# Substitutions in a nanobody against the copper chaperone PCu(A)C

The target is the copper chaperone PCu(A)C from an unclassified Streptomyces, possibly a single domain of the protein.

Target sequence: MKKTSTDIKAKAKTAWIRWIPHKGVPHAGYITLENSSDKQYEITKVTSSDYRNIEFYEEIVDSESRSVVRRDKAIVTAKRGLAFEPGGFYLMFKEPTRSLTPGNSARVVFFLDDGTVFKIRMPIATSRENL

Starting nanobody (VHH) sequence: QVQLQESGGGLVQAGDSLRLSCAASGRTIFNYFIGWFRQAPGKEREFVAASYVMKDYADSVKGRFTISRNNAKNTVYLQMNSLKPEDTAVYYCVAIVFFPSSSGSDGDYPEYWGQGTQVTVSS

The site spans a target loop from Ile20 to Pro26 and strands bearing aromatic residues (Trp16, Tyr30, Tyr57, Tyr90), charged residues (Arg18, Glu55, Glu59, Arg66, Arg70, Lys94) and the nonpolar Val68 and Met92. Numbering is sequential along each chain and follows no antibody scheme.

All structures and outcomes here are computed, not measured. Each design modifies the working design, initially the starting nanobody, and its substitutions are kept only if it ranks higher.

## N31D and P110Y

What happens when Asn31 in CDR1 becomes aspartate and Pro110 in CDR3 becomes tyrosine?

Prediction: The design ranks lower. Asn31 rests against target Arg66, while Pro110 only grazes target Arg18. The variant has no reliable modelled pose, and the two effects cannot be separated.

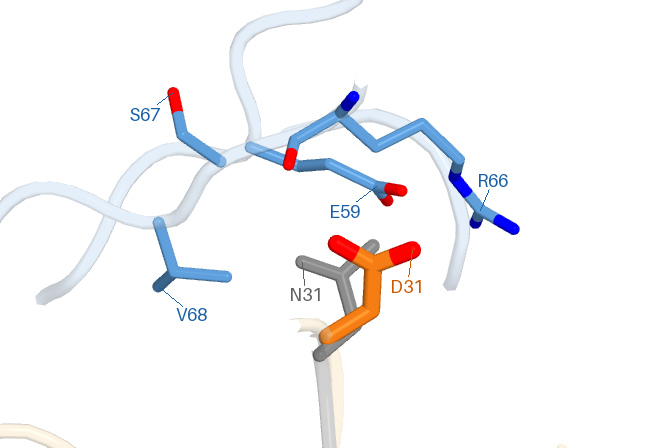
N31D overlaid on the earlier pose, with the old side chain gray, the new one orange, and target Glu59, Arg66, Ser67 and Val68 blue. Here and below, any dashes link polar atoms that lie close in one sampled model; the text follows the consensus of the predictions, so the two can differ.

## Y52F

How does the nanobody fare when Tyr52 in CDR2 becomes phenylalanine?

Prediction: Predicted binding is essentially unchanged. The ring stays against target Met92 and trades target Tyr57 for Tyr90, suggesting that the hydroxyl adds little in this setting. Tyr52 stays.

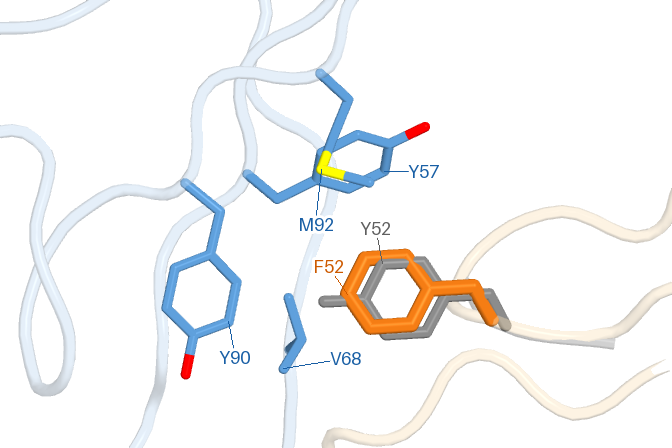
Y52F beside target Tyr57, Val68, Tyr90 and Met92.

## I96R

What does arginine do in place of Ile96 in CDR3?

Prediction: Predicted affinity is far lower. Ile96 lies against target Ile20 and Val25, and the variant cannot be placed with confidence. Burying a charge among these nonpolar side chains is probably costly.

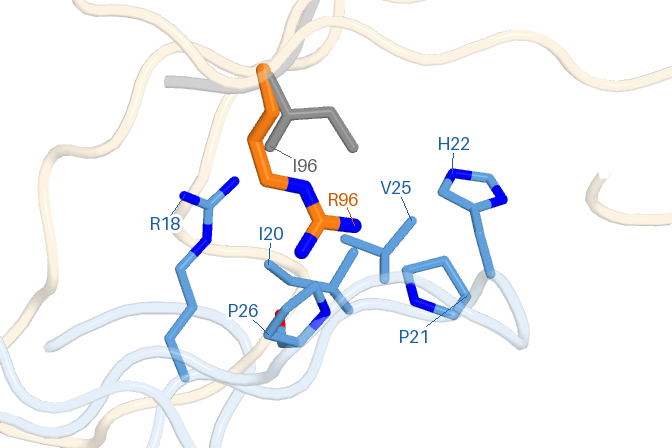
I96R overlaid on the earlier pose, near target Ile20, His22 and Val25.

## N31I

How does isoleucine compare with Asn31 in CDR1?

Prediction: The substitution is computed to be strongly unfavorable. Asn31 contacts target Arg66, whereas isoleucine yields no dependable pose. A branched, nonpolar residue may suit this charged neighbor poorly or alter the shape of CDR1.

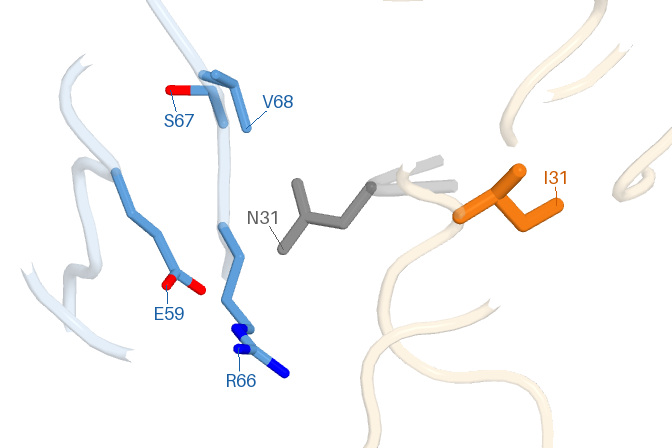
N31I overlaid on the earlier pose, near target Glu59, Arg66 and Ser67.

## N31F and Y109H

What follows from phenylalanine at CDR1 position 31 together with histidine at CDR3 position 109?

Prediction: The design ranks far lower, and its pose is uncertain. Asn31 contacts target Arg66, while Tyr109 lies against target Trp16, Arg18 and Tyr30 and makes a backbone hydrogen bond to Arg18. Disturbing either patch could be responsible.

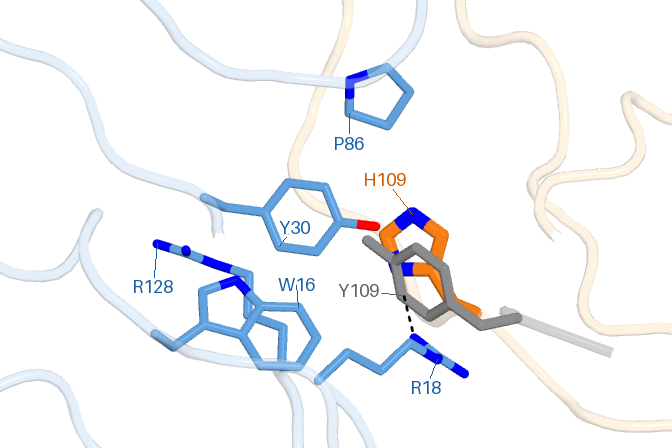
Y109H near target Trp16, Arg18 and Tyr30.

## V97R

What does arginine do in place of Val97 in CDR3?

Prediction: Predicted binding is improved, and V97R enters the working design. Both residues make the same backbone hydrogen bond to target Arg18, so direct contacts do not explain the gain. Elsewhere, binder Tyr52 gains packing and a hydrogen bond with target Tyr90, and binder Phe99 leaves target Ala28, Tyr30 and Met92 for Glu59. The benefit may be indirect.

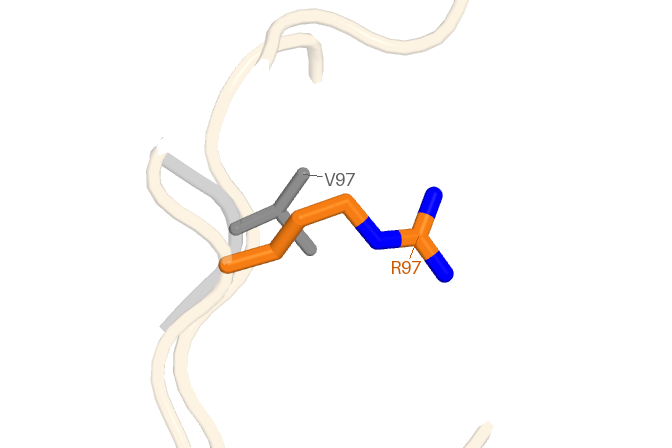
V97R, with no target residue close enough to draw.

## Y109I

How does isoleucine compare with Tyr109 in CDR3?

Prediction: Predicted affinity is lower. Isoleucine still meets target Arg18 and reaches Ile20, but loses Trp16 and Ser127. The backbone hydrogen bonds from binder positions 109 and 97 to Arg18 also disappear, so the tyrosine may help align CDR3 with that strand.

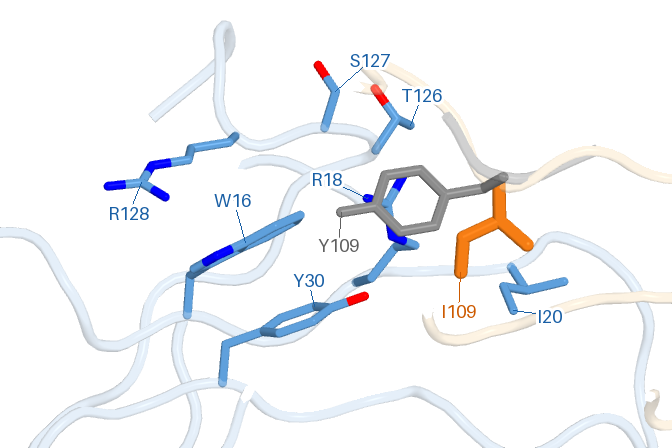
Y109I among target Trp16, Arg18, Ile20 and Ser127.

## N31D and Y52T

What happens with aspartate at CDR1 position 31 and threonine at CDR2 position 52?

Prediction: Predicted binding is greatly reduced. Asp31 forms a salt bridge with target Arg66, but Thr52 merely brushes target Val68, where tyrosine also engages Tyr57, Tyr90 and Met92. Lost aromatic packing may outweigh the new charge pair, though the aspartate could carry its own cost.

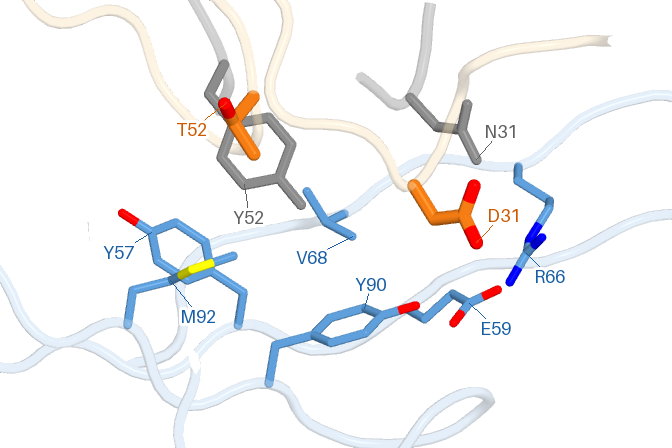
Y52T and N31D with target Tyr57, Arg66, Val68, Tyr90 and Met92.

## F30L

How does the nanobody fare when Phe30 in CDR1 becomes leucine?

Prediction: It ranks about the same, so Phe30 stays. The ring lies against target Ser65 and Arg66, while leucine hardly reaches Arg66. Binder Arg97 gains a salt bridge with target Glu59. Either the ring contributes little or this bridge offsets its loss.

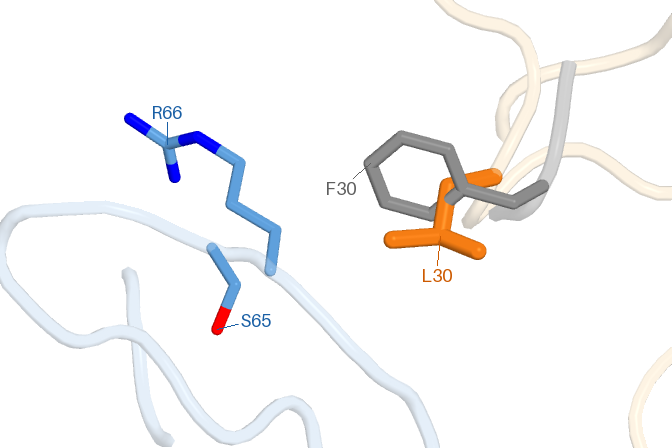
F30L beside target Ser65 and Arg66.

## F33Q

What is the effect of glutamine in place of Phe33 in CDR1?

Prediction: Predicted affinity is much lower. Phe33 covers target Val25 and Pro26, and no convincing pose emerges with glutamine. A flexible, polar amide is probably a poor partner for this nonpolar stretch of loop.

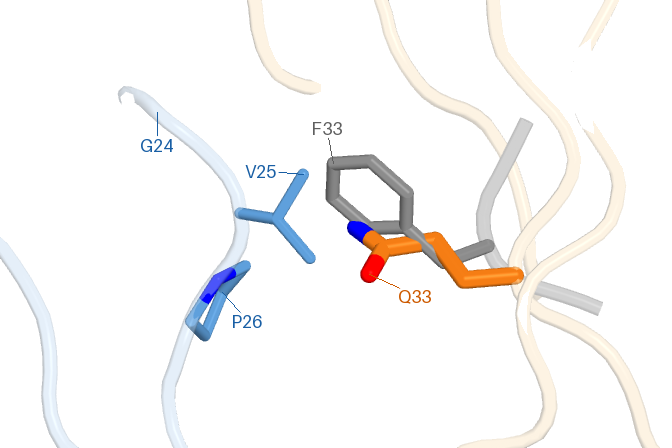
F33Q beside target Gly24, Val25 and Pro26.

## F98W

How does tryptophan compare with Phe98 in CDR3?

Prediction: The design ranks far lower. Tryptophan retains target Ile20, Ala28, Tyr90 and Met92 and adds His27, but gives up Val25, Pro26 and the backbone hydrogen bond to Tyr30. Binder Tyr52 also loses target Tyr57 and Tyr90. The larger ring seems to unsettle a close fit.

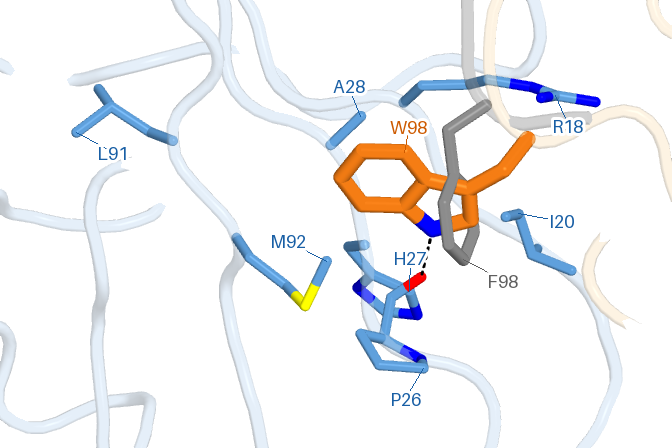
F98W among target Ile20, Pro26, His27, Ala28 and Met92.

## F33D

What does aspartate do in place of Phe33 in CDR1?

Prediction: It is computed to be highly unfavorable, and no trustworthy pose is found. Aspartate probably cannot replace the ring against target Val25 and Pro26, which offer nothing to compensate for stripping water from a charge.

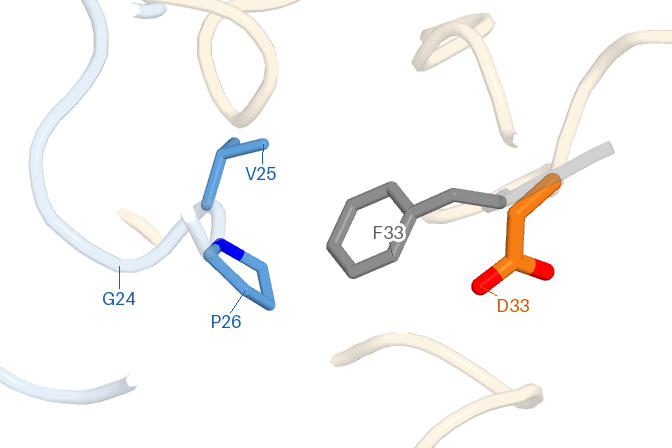
F33D overlaid on the earlier pose, beside target Gly24, Val25 and Pro26.

## F33M and F99Y

What follows from methionine at CDR1 position 33 together with tyrosine at CDR3 position 99?

Prediction: Predicted binding is sharply reduced, with the pose unresolved. Phe33 contacts target Val25 and Pro26, and Phe99 contacts target Glu59, Pro86 and Tyr90. The result fits a need for the ring at 33, but the added hydroxyl at 99 may also matter.

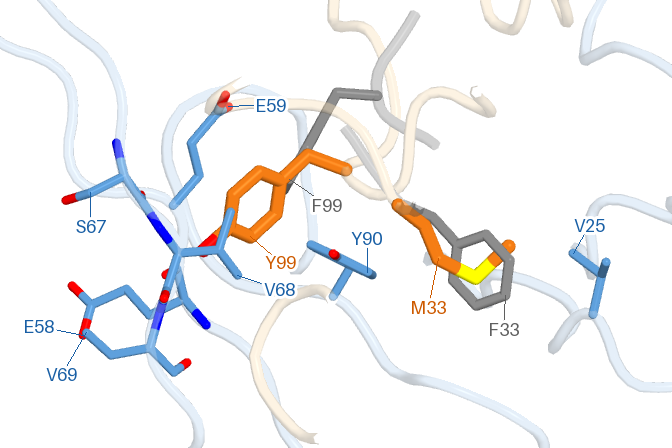
F99Y and F33M overlaid on the earlier pose, near target Val25, Glu59 and Tyr90.

## F30R and Y109R

What happens when Phe30 in CDR1 and Tyr109 in CDR3 both become arginine?

Prediction: The design ranks much lower and cannot be positioned reliably. Phe30 contacts target Ser65 and Arg66, and Tyr109 contacts target Trp16, Arg18 and Ser127. Lost packing or repulsion near Arg18 is plausible, although neither substitution is tested alone.

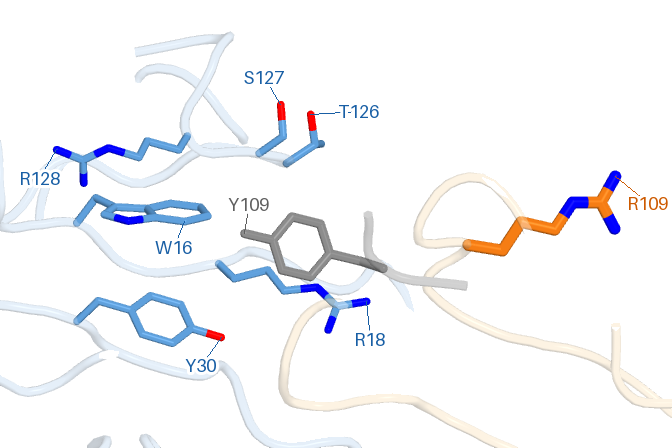
Y109R overlaid on the earlier pose, near target Trp16, Arg18 and Arg128.

## Y52M

How does methionine compare with Tyr52 in CDR2?

Prediction: Predicted affinity is lower. Methionine keeps target Met92 but loses Tyr57, Val68 and Tyr90, including the hydrogen bond. Since phenylalanine is tolerated in the starting nanobody, the ring probably matters more than the hydroxyl.

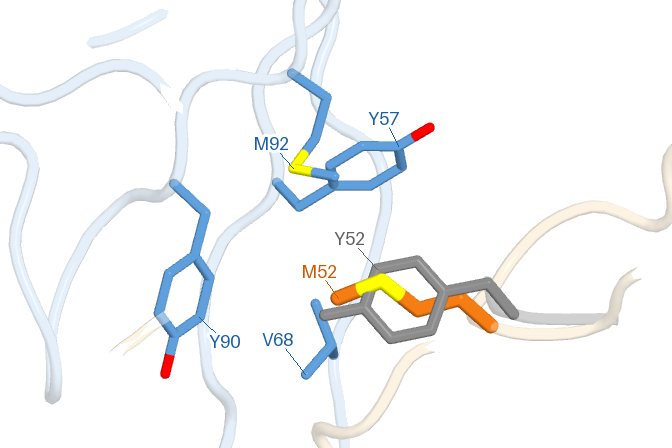
Y52M beside target Tyr57, Val68, Tyr90 and Met92.

## F30R and M54E

What follows from arginine at CDR1 position 30 together with glutamate at CDR2 position 54?

Prediction: The pair is computed to be favorable, and both join the working design. Arg30 only skims target Ser65 and Arg66, and binder Arg97 gains a salt bridge with target Glu59. Met54 rests on target Arg70, whereas Glu54 sits near the like-charged target Glu55. Nearby target Arg70 and Lys94 may offset that repulsion, but neither substitution can be credited alone.

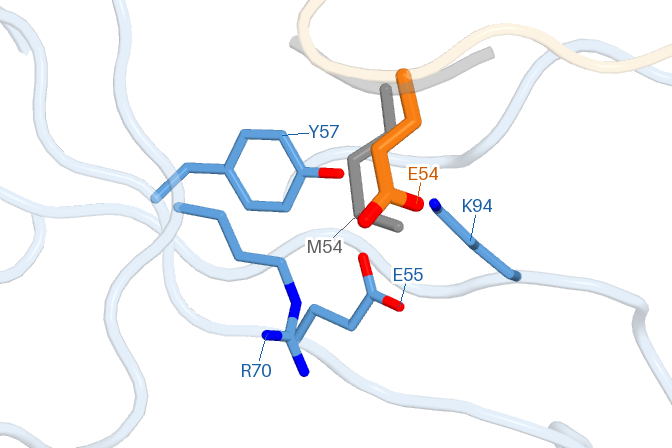
M54E near target Glu55, Tyr57, Arg70 and Lys94.

## D108N

What is the effect of asparagine in place of Asp108 in CDR3?

Prediction: Predicted binding is reduced. Neither residue touches the target consistently, and binder Arg30 gains packing against target Ser65, so the contacts leave the decline unexplained.

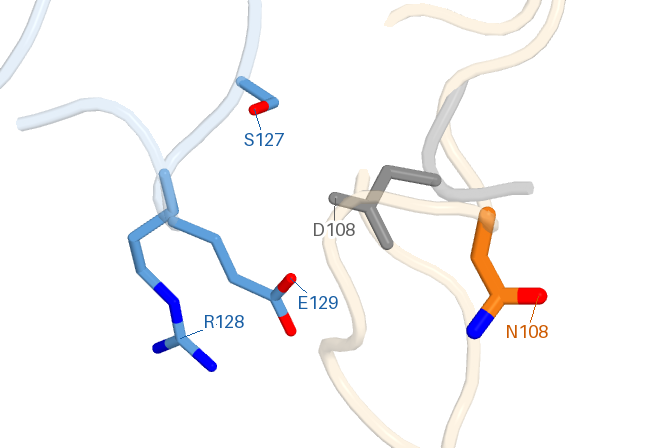
D108N with target Ser127, Arg128 and Glu129.

## F99G

How does the nanobody fare when Phe99 in CDR3 becomes glycine?

Prediction: It ranks higher, and F99G is kept. Phe99 lies against target Glu59, Pro86 and Tyr90, while glycine only grazes Glu59, Gly87 and Tyr90. Binder Ile96 loses packing with target Ile20, as does binder Tyr109 with target Trp16 and Arg18. These losses do not explain the gain; glycine may let CDR3 adopt a less strained shape.

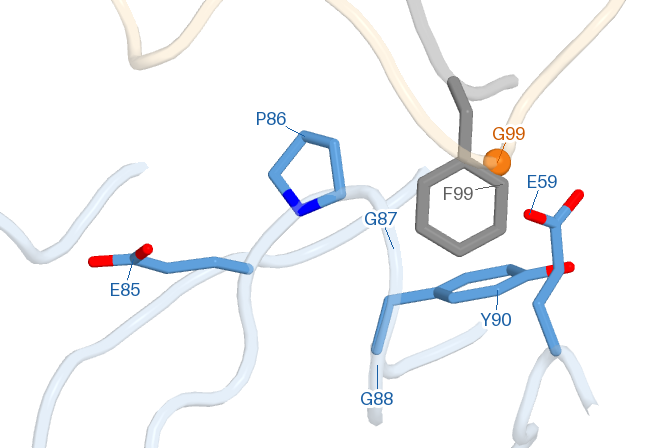
F99G near target Glu59, Pro86, Gly87 and Tyr90.

## The final design

The best design overall carries F30R, M54E, V97R and F99G. It ranks far higher than the starting nanobody, and its interface is predicted with confidence.

Final sequence: QVQLQESGGGLVQAGDSLRLSCAASGRTIRNYFIGWFRQAPGKEREFVAASYVEKDYADSVKGRFTISRNNAKNTVYLQMNSLKPEDTAVYYCVAIRFGPSSSGSDGDYPEYWGQGTQVTVSS

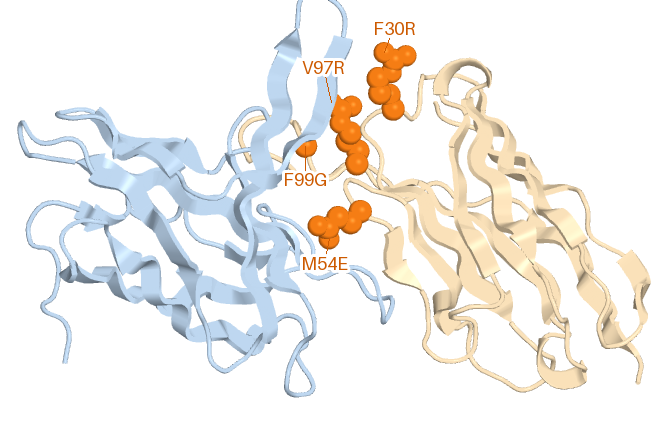
The final complex, with the target pale blue, the binder pale orange and the side chains that differ from the start as orange spheres.

## What this target wants from a binder

The predictions favor nonpolar cover for the target loop. Binder Phe33 meets target Val25 and Pro26, and binder Ile96 meets Val25. Framework residues Phe37, Phe47 and Trp113 pack along target His22 to Val25, and binder Glu111 hydrogen-bonds to His22.

Against the strands, they favor phenylalanine at binder position 98, between target Ile20, Ala28, Tyr90 and Met92, and an aromatic ring at 52, beside target Tyr57 and Tyr90. They also favor keeping binder Tyr109, with its backbone hydrogen bond to target Arg18, and binder Asn31, beside target Arg66.

Charges appear to fit where partners are available. In the final model, binder Arg97 pairs with target Glu59, and binder Glu54 with target Arg70 and Lys94, although each also has a like charge nearby. Position 30 needs no ring. Glycine is preferred to phenylalanine at 99, and aspartate to asparagine at 108, for reasons the contacts do not reveal.

The predictions argue against polar or charged residues at 33, arginine at 96, tryptophan at 98, isoleucine at 31, and nonaromatic replacements at 52 or 109.